Side-chain recognition between a minibinder and an SH3b domain

A phenylalanine sits on a loop of the target, an SH3b domain-containing protein from Roseivirga seohaensis, offering an aromatic face in a site rich in serine, asparagine and glutamate.

Target sequence: MGQSYYVSSSSLNLRVGPSIESKSIQTLSQYDNVTMLEESGEWYKIQFGDKTGYANKNFLKAGKAVTSISSYRIGATCKDGTSSSATGRGACSHHGGVSSWRTKSTKVLLRVEKG

Starting minibinder, 74 residues: DREERRVRRIARRLLREHPRRFERIMRRIKDPRRRENALIKLMAEVLKGRVKSEDFFDKILREVRRRLKRMLGQ

This is the structural model for those sequences.
């Protein structure tokens, strides 16, 4: 039975073999959950979905990541059709007010569970 | 560029940080390919926890391998 780990870096290669010279099967994203099958030096053999491979253990942490999607404003589209980089009170004040907020989403770590 | 200079600087420093462990590998492993891989493993162990990005980590180790090949005539 394997142990739960998650990707701690922004990205992480899942490789065919335990070497930086081995081909990448897939690039994992931050907080992706994986199953650690065995340790081999500086590498973990892991399973991600239906794929098995090797990843640099320096960028994996023990536990199961529980995440959420967080959205935040990056600007506004004003009612007169202009764009603003403002994200708060007073955005589009000379342009008829805000028609819509432009947002960006990011994955955030809520907690780590024993896995 | 600036990242490339950092990669080169870190790789040079890594190759000099543990001369006794480096020399032990050179003495105990005679097969050139096995020796190179053992030295890369050492440098990876030393670099552990020093960089946050896997991409940057890999760039440093590739530079270390390139320098090792030139140093060892391989």
């Amino acid at each position: 039975m394997g142990q739960s780990y998650y990707v701690s870096s922004s990205s992480l290669n899942l490789r065919v073999g335990p070497s930086i010279e081995s081909k990448s099967i897939q690039t994992l994203s931050q907080y992706d959950n994986v199953t650690m099958l065995e340790e081999s030096g500086e590498w973990y053999k892991i399973q991600f979905g239906d794929k098995t491979g090797y990843a640099n253990k320096n960028f994996l942490k023990a536990g199961k990541a529980v995440t959420s999607i967080s959205s935040y404003r990056i600007g506004a589209t004003c009612k007169d059709g202009t764009s603003s980089s403002a994200t708060g009170r007073g955005a589009c004040s000379h342009h008829g007010g805000v028609s819509s907020w432009r947002t960006k989403s990011t994955k955030v770590l809520l907690r780590v569970e024993k896995g | 560029d600036r990242e490339e200079r950092r990669v080169r600087r870190i790789a040079r420093r890594l190759l000099r940080e543990h001369p006794r462990r480096f020399e032990r590998i050179m003495r105990r492993i005679k097969d050139p390919r096995r020796r190179e891989n053992a030295l890369i493993k050492l440098m990876a162990e030393v670099l552990k926890g020093r960089v946050k990005s896997e991409d940057f980590f890999d760039k440093i180790l590739r530079e270390v391998r390139r320098r090792l090949k030139r140093m060892l005539g391989q």

All structures and binding effects here are computed, and none has been checked by experiment. Each candidate carries binder mutations made on the parent, the best design so far.

The first candidate is E54D, in helix 4. Binder E54 rests against target L12, N13 and F59, hydrogen bonding to both the backbone and side chain of N13. The mutation is predicted to weaken binding greatly. No reliable pose emerges; aspartate keeps the charge but probably lacks the reach.

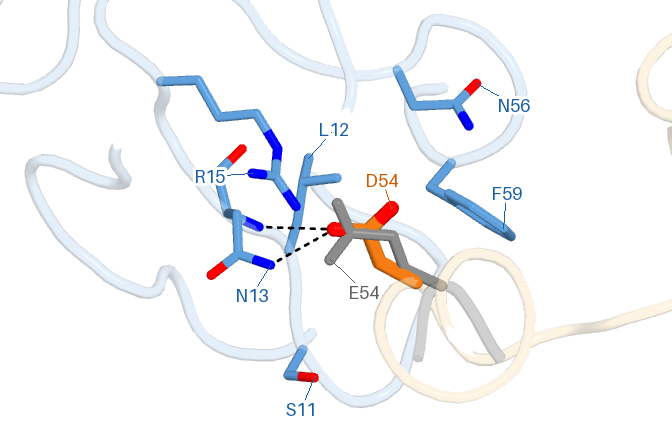
E54D, with the old side chain gray, the new one orange and target residues, including L12, N13 and F59, blue. Each close-up shows one of several predicted models, with close polar atoms joined by dashes; the text goes by what most predictions agree on, which may be fewer bonds.

F57Q replaces a helix 4 ring that lies against target F59. This is expected to hurt badly. The binder cannot be placed with confidence, suggesting that a flexible amide substitutes poorly for ring packing.

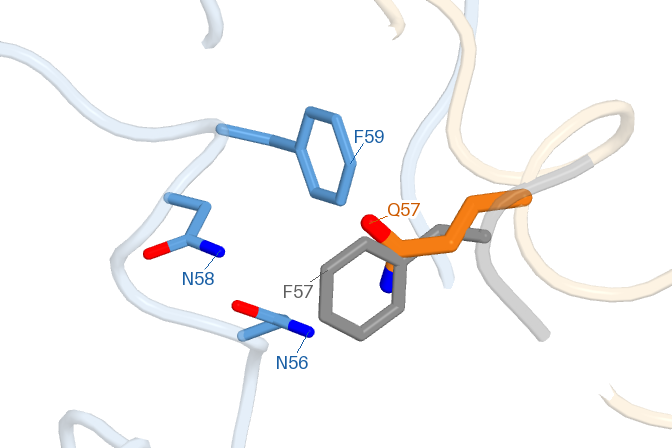
F57Q beside target N56, N58 and F59.

E54K+L61F+R62N alters three helix 4 residues: E54 bonds to target N13, L61 grazes target I20, and R62 bonds to the I20 backbone near target R15. Predicted binding weakens sharply. The pose is uncertain, and although charge reversal at 54 is a plausible cause, it is not isolated.

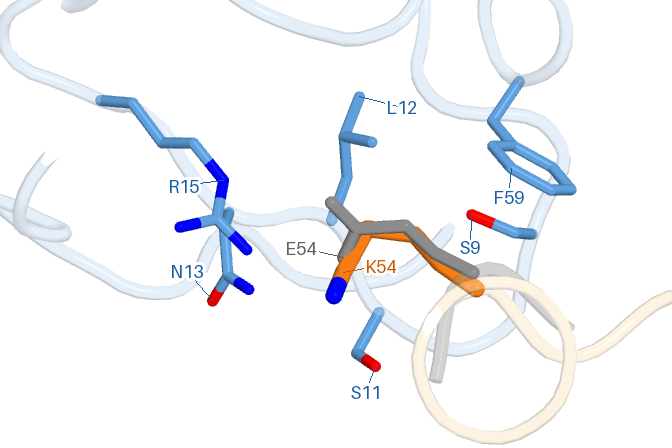
E54K among target L12, N13, R15 and F59.

F57H offers target F59 a different ring in place of binder F57. Little change in binding is expected, and the parent stays. Histidine keeps the packing, though the backbone of binder G49 loses its hydrogen bond to target N58. A flat ring seems to supply what glutamine could not.

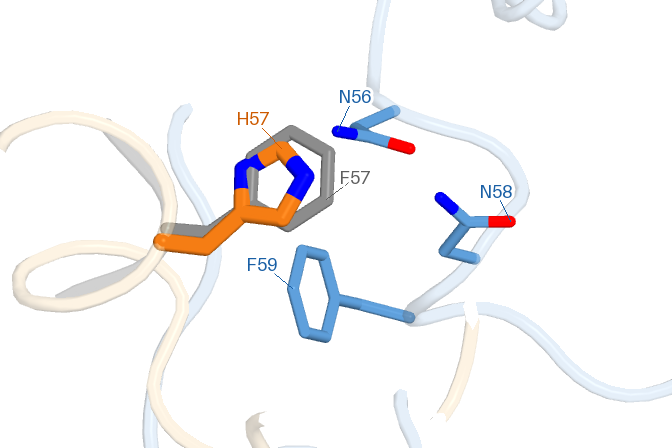
F57H beside target N56, N58 and F59.

D58E lengthens the helix 4 acid that forms a salt bridge with target R15. The predicted effect is neutral, so D58 remains. Glutamate preserves the bridge and also touches target I20, suggesting some latitude in length here.

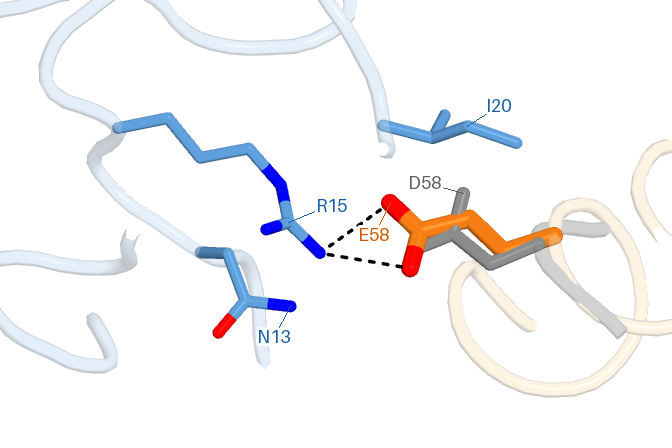
D58E with target N13, R15 and I20.

K48Y+E54Q+F57Y changes the partners of target N13 and F59, along with loop residue K48, which touches target N58 near the like charge of target K57. Binding is predicted to strengthen greatly, and this candidate becomes the parent. Q54 keeps the N13 hydrogen bonds and Y57 the F59 packing, while Y48 has no persistent contact. The pose shifts: binder R33 meets target P18, binder E36 bonds to target S19, and binder G49 releases N58. Relief of charge repulsion may contribute, but this comparison cannot apportion credit.

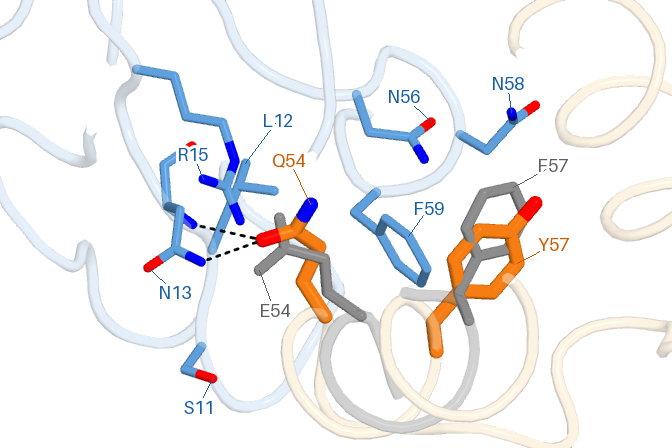
E54Q+F57Y with target L12, N13, R15 and F59.

E36Q+Q54E+Y57F restores the original partners of target N13 and F59 and neutralizes E36 in helix 3. That glutamate hydrogen bonds to target S19 and the I20 backbone, close to target E21. The combination is expected to hurt severely. No dependable pose remains, perhaps because an amide accepts those bonds less well than a carboxylate.

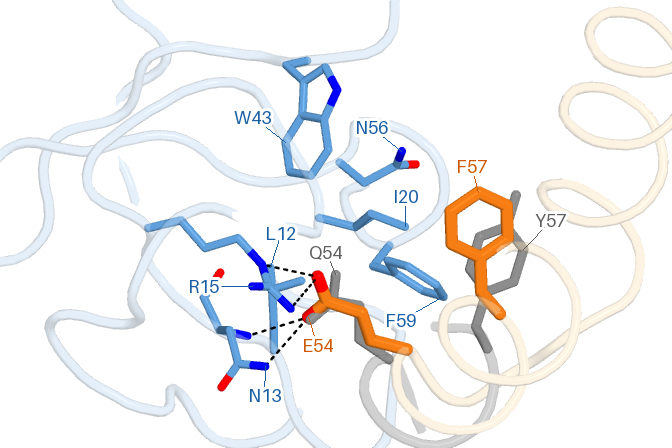
Q54E+Y57F with target N13, R15 and F59.

In A44E+V51A+S53T, helix 3 residue A44 starts against target N58, while loop residues V51 and S53 brush target F59 and S10/S11, respectively. Much weaker binding is predicted. Without a trustworthy pose the cause is unclear, though the new acid might repel target E42.

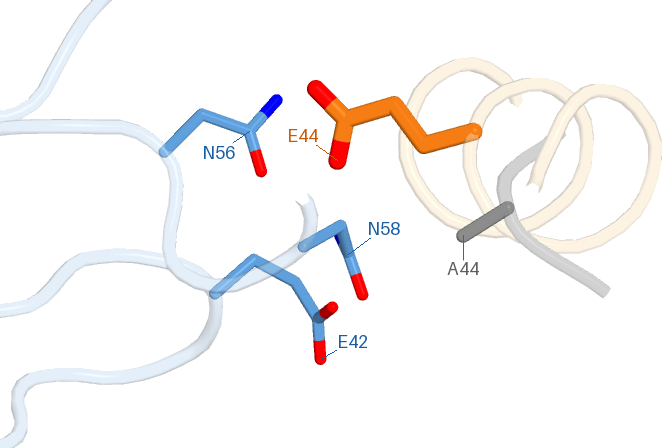
A44E overlaid on the parent's pose, near target E42, N56 and N58.

E36K reverses the charge of the residue bonded to target S19 and the I20 backbone. It is expected to hurt greatly, despite the nearby acidic target E21. The model finds no convincing placement. Lysine cannot accept hydrogen bonds, which likely matters more than attraction to E21.

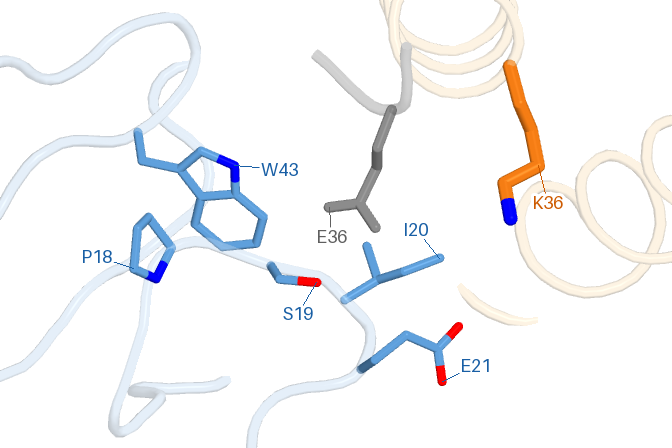
E36K overlaid on the parent's pose, near target S19, I20 and E21.

A44R+K52R+R65L changes A44 beside target N58, loop residue K52, whose backbone bonds to target S10, and helix 4 residue R65, which pairs with target E21. Together they are predicted to weaken binding. R44 gains a salt bridge to target E42 and a hydrogen bond to N58, but approaches positive target K57. R52 keeps only part of the S10 bonding, and L65 loses the E21 bridge. These costs may outweigh the new contacts.

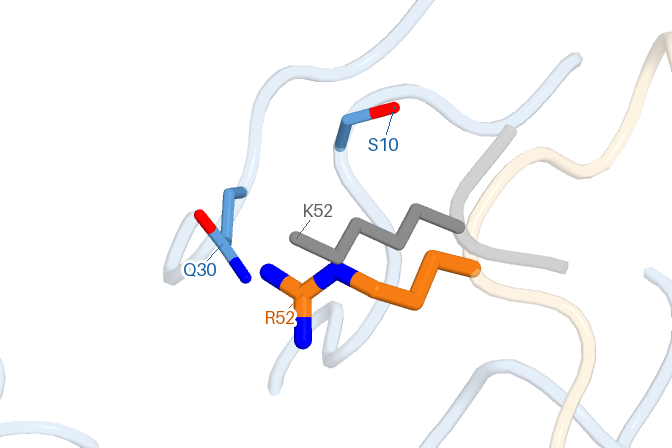
K52R with target S10 and Q30.

R33K+K52I+D58N replaces helix 3 residue R33, which leans on target P18, and the partners of target S10 and R15. Predicted binding falls steeply. No pose is well supported; losing the R15 salt bridge is one possible reason.

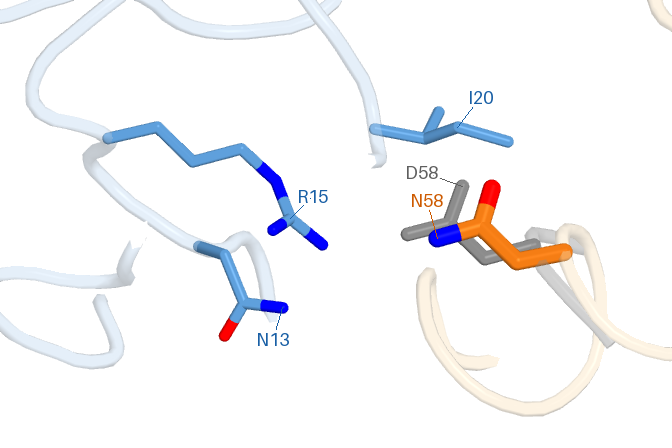
D58N with target N13, R15 and I20.

Q54E returns a charge to the side chain that touches target L12 and F59 and bonds to target N13. This is expected to help, and it is carried forward. E54 keeps those contacts, adds packing against N13 and forms a salt bridge with target R15. The position appears to favor glutamine's length combined with a negative charge.

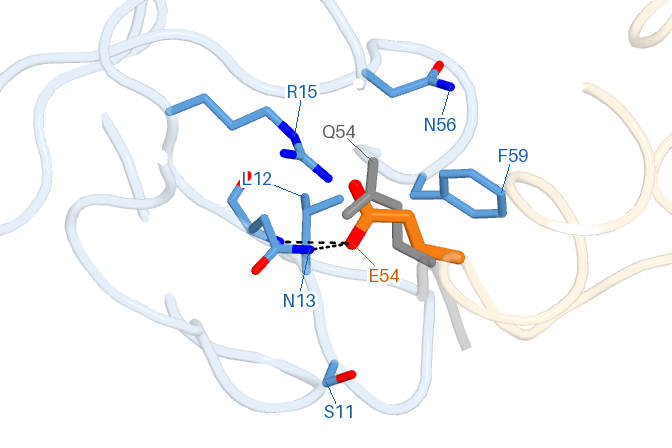
Q54E among target L12, N13, R15 and F59.

Y57F removes the hydroxyl from the ring against target F59. The mutation is predicted to strengthen binding and gives the new parent. The ring keeps the same partner, so its contacts do not explain the gain. This candidate differs from E36Q+Q54E+Y57F only at 36, which ties that earlier loss to E36Q.

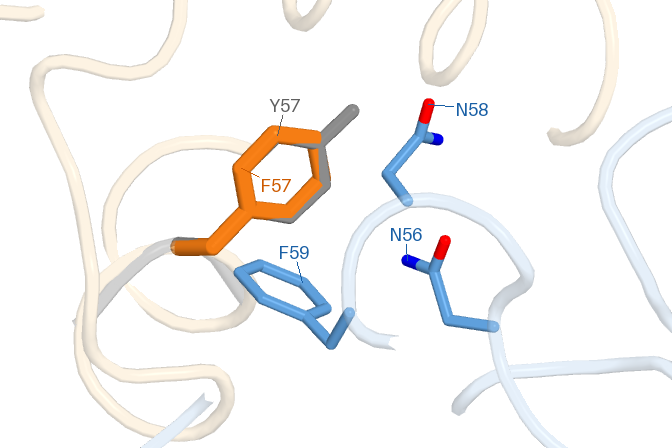
Y57F beside target N56, N58 and F59.

R62I replaces an arginine that lies against target I20, bonds to its backbone and pairs with target E21. Expected binding is essentially unchanged, and R62 stays. Isoleucine retains only the I20 packing, suggesting that the polar contacts here are dispensable.

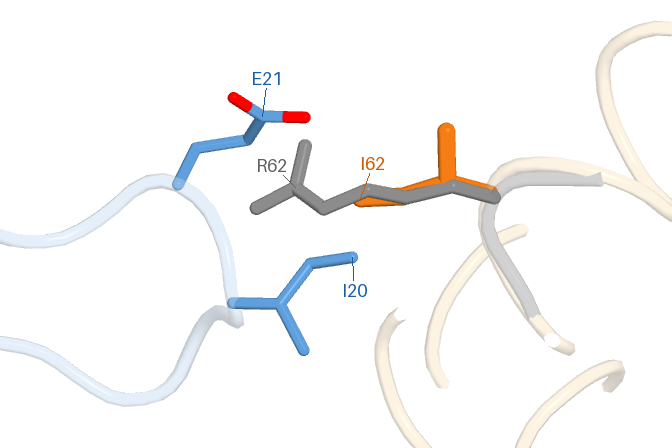
R62I with target I20 and E21.

E36D+K41I+R62P shortens the acid bonded to target S19 and I20, replaces helix 3 residue K41 against target E42, and removes the arginine beside target I20 and E21. The set is expected to hurt heavily. No credible pose results. Aspartate may fall short of its partners, and proline may disrupt helix 4.

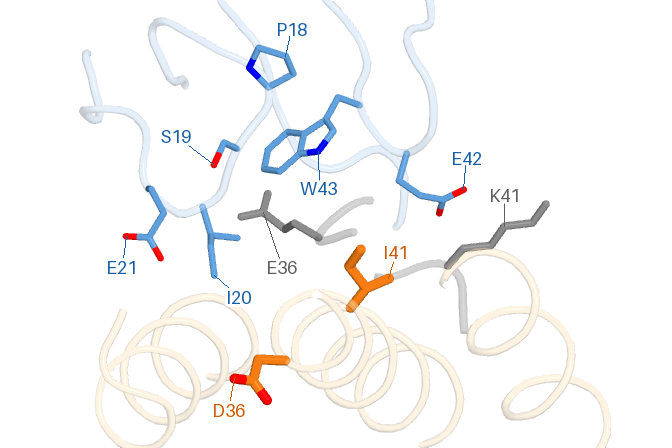
E36D+K41I overlaid on the parent's pose, near target S19, I20, E42 and W43.

S53T+F57Y+D58M changes S53, now skimming target F59, the ring against that same residue, and the acid paired with target R15. Binding is predicted to weaken greatly. T53 grazes target S10 and Y57 stays on F59, while M58 contacts target I20 and N56 without the salt bridge. Binder E54 pairs with R15, but apparently cannot compensate. The missing acid and the tyrosine probably both contribute.

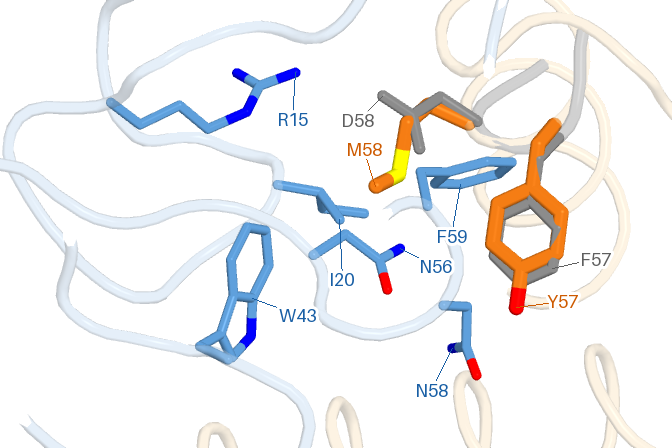
D58M+F57Y with target R15, I20, N56 and F59.

The best design is the parent established by Y57F: DREERRVRRIARRLLREHPRRFERIMRRIKDPRRRENALIKLMAEVLYGRVKSEDFFDKILREVRRRLKRMLGQ

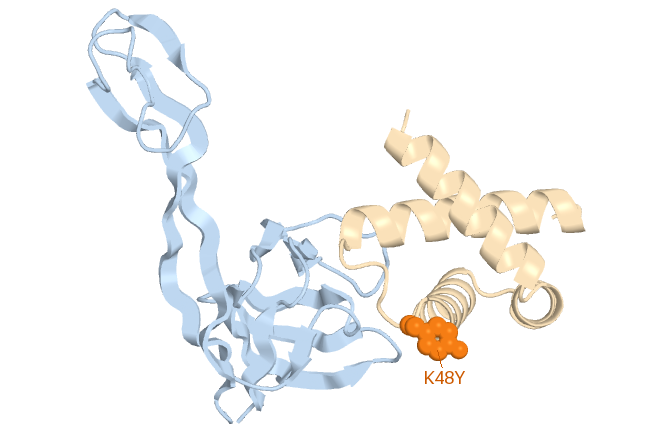
The final complex, with the target pale blue, the binder pale orange and the side chain that differs from the start as orange spheres.

With positions 54 and 57 restored, this design differs from the start only by K48Y, yet it is predicted to bind far more strongly, through a confidently modeled interface. Y48 makes no steady target contact, so the benefit may come from removing a positive charge near target K57 and letting the binder resettle. Whether tyrosine itself is needed is untested.

The predictions favor an interface carried by binder positions 36, 54, 57 and 58. Glutamate suits 36, accepting hydrogen bonds from target S19 and the I20 backbone, and also 54, reaching target N13. Position 57 wants a ring against target F59, with phenylalanine preferred to tyrosine and histidine comparable in the starting design. Either acid at 58 can pair with target R15, although the case for needing that charge rests on combined mutations. Position 62 tolerates hydrophobic packing on target I20. The models disfavor lysine at 48, glutamine or lysine at 36, a shorter or neutral side chain at 54, and loss of the ring at 57.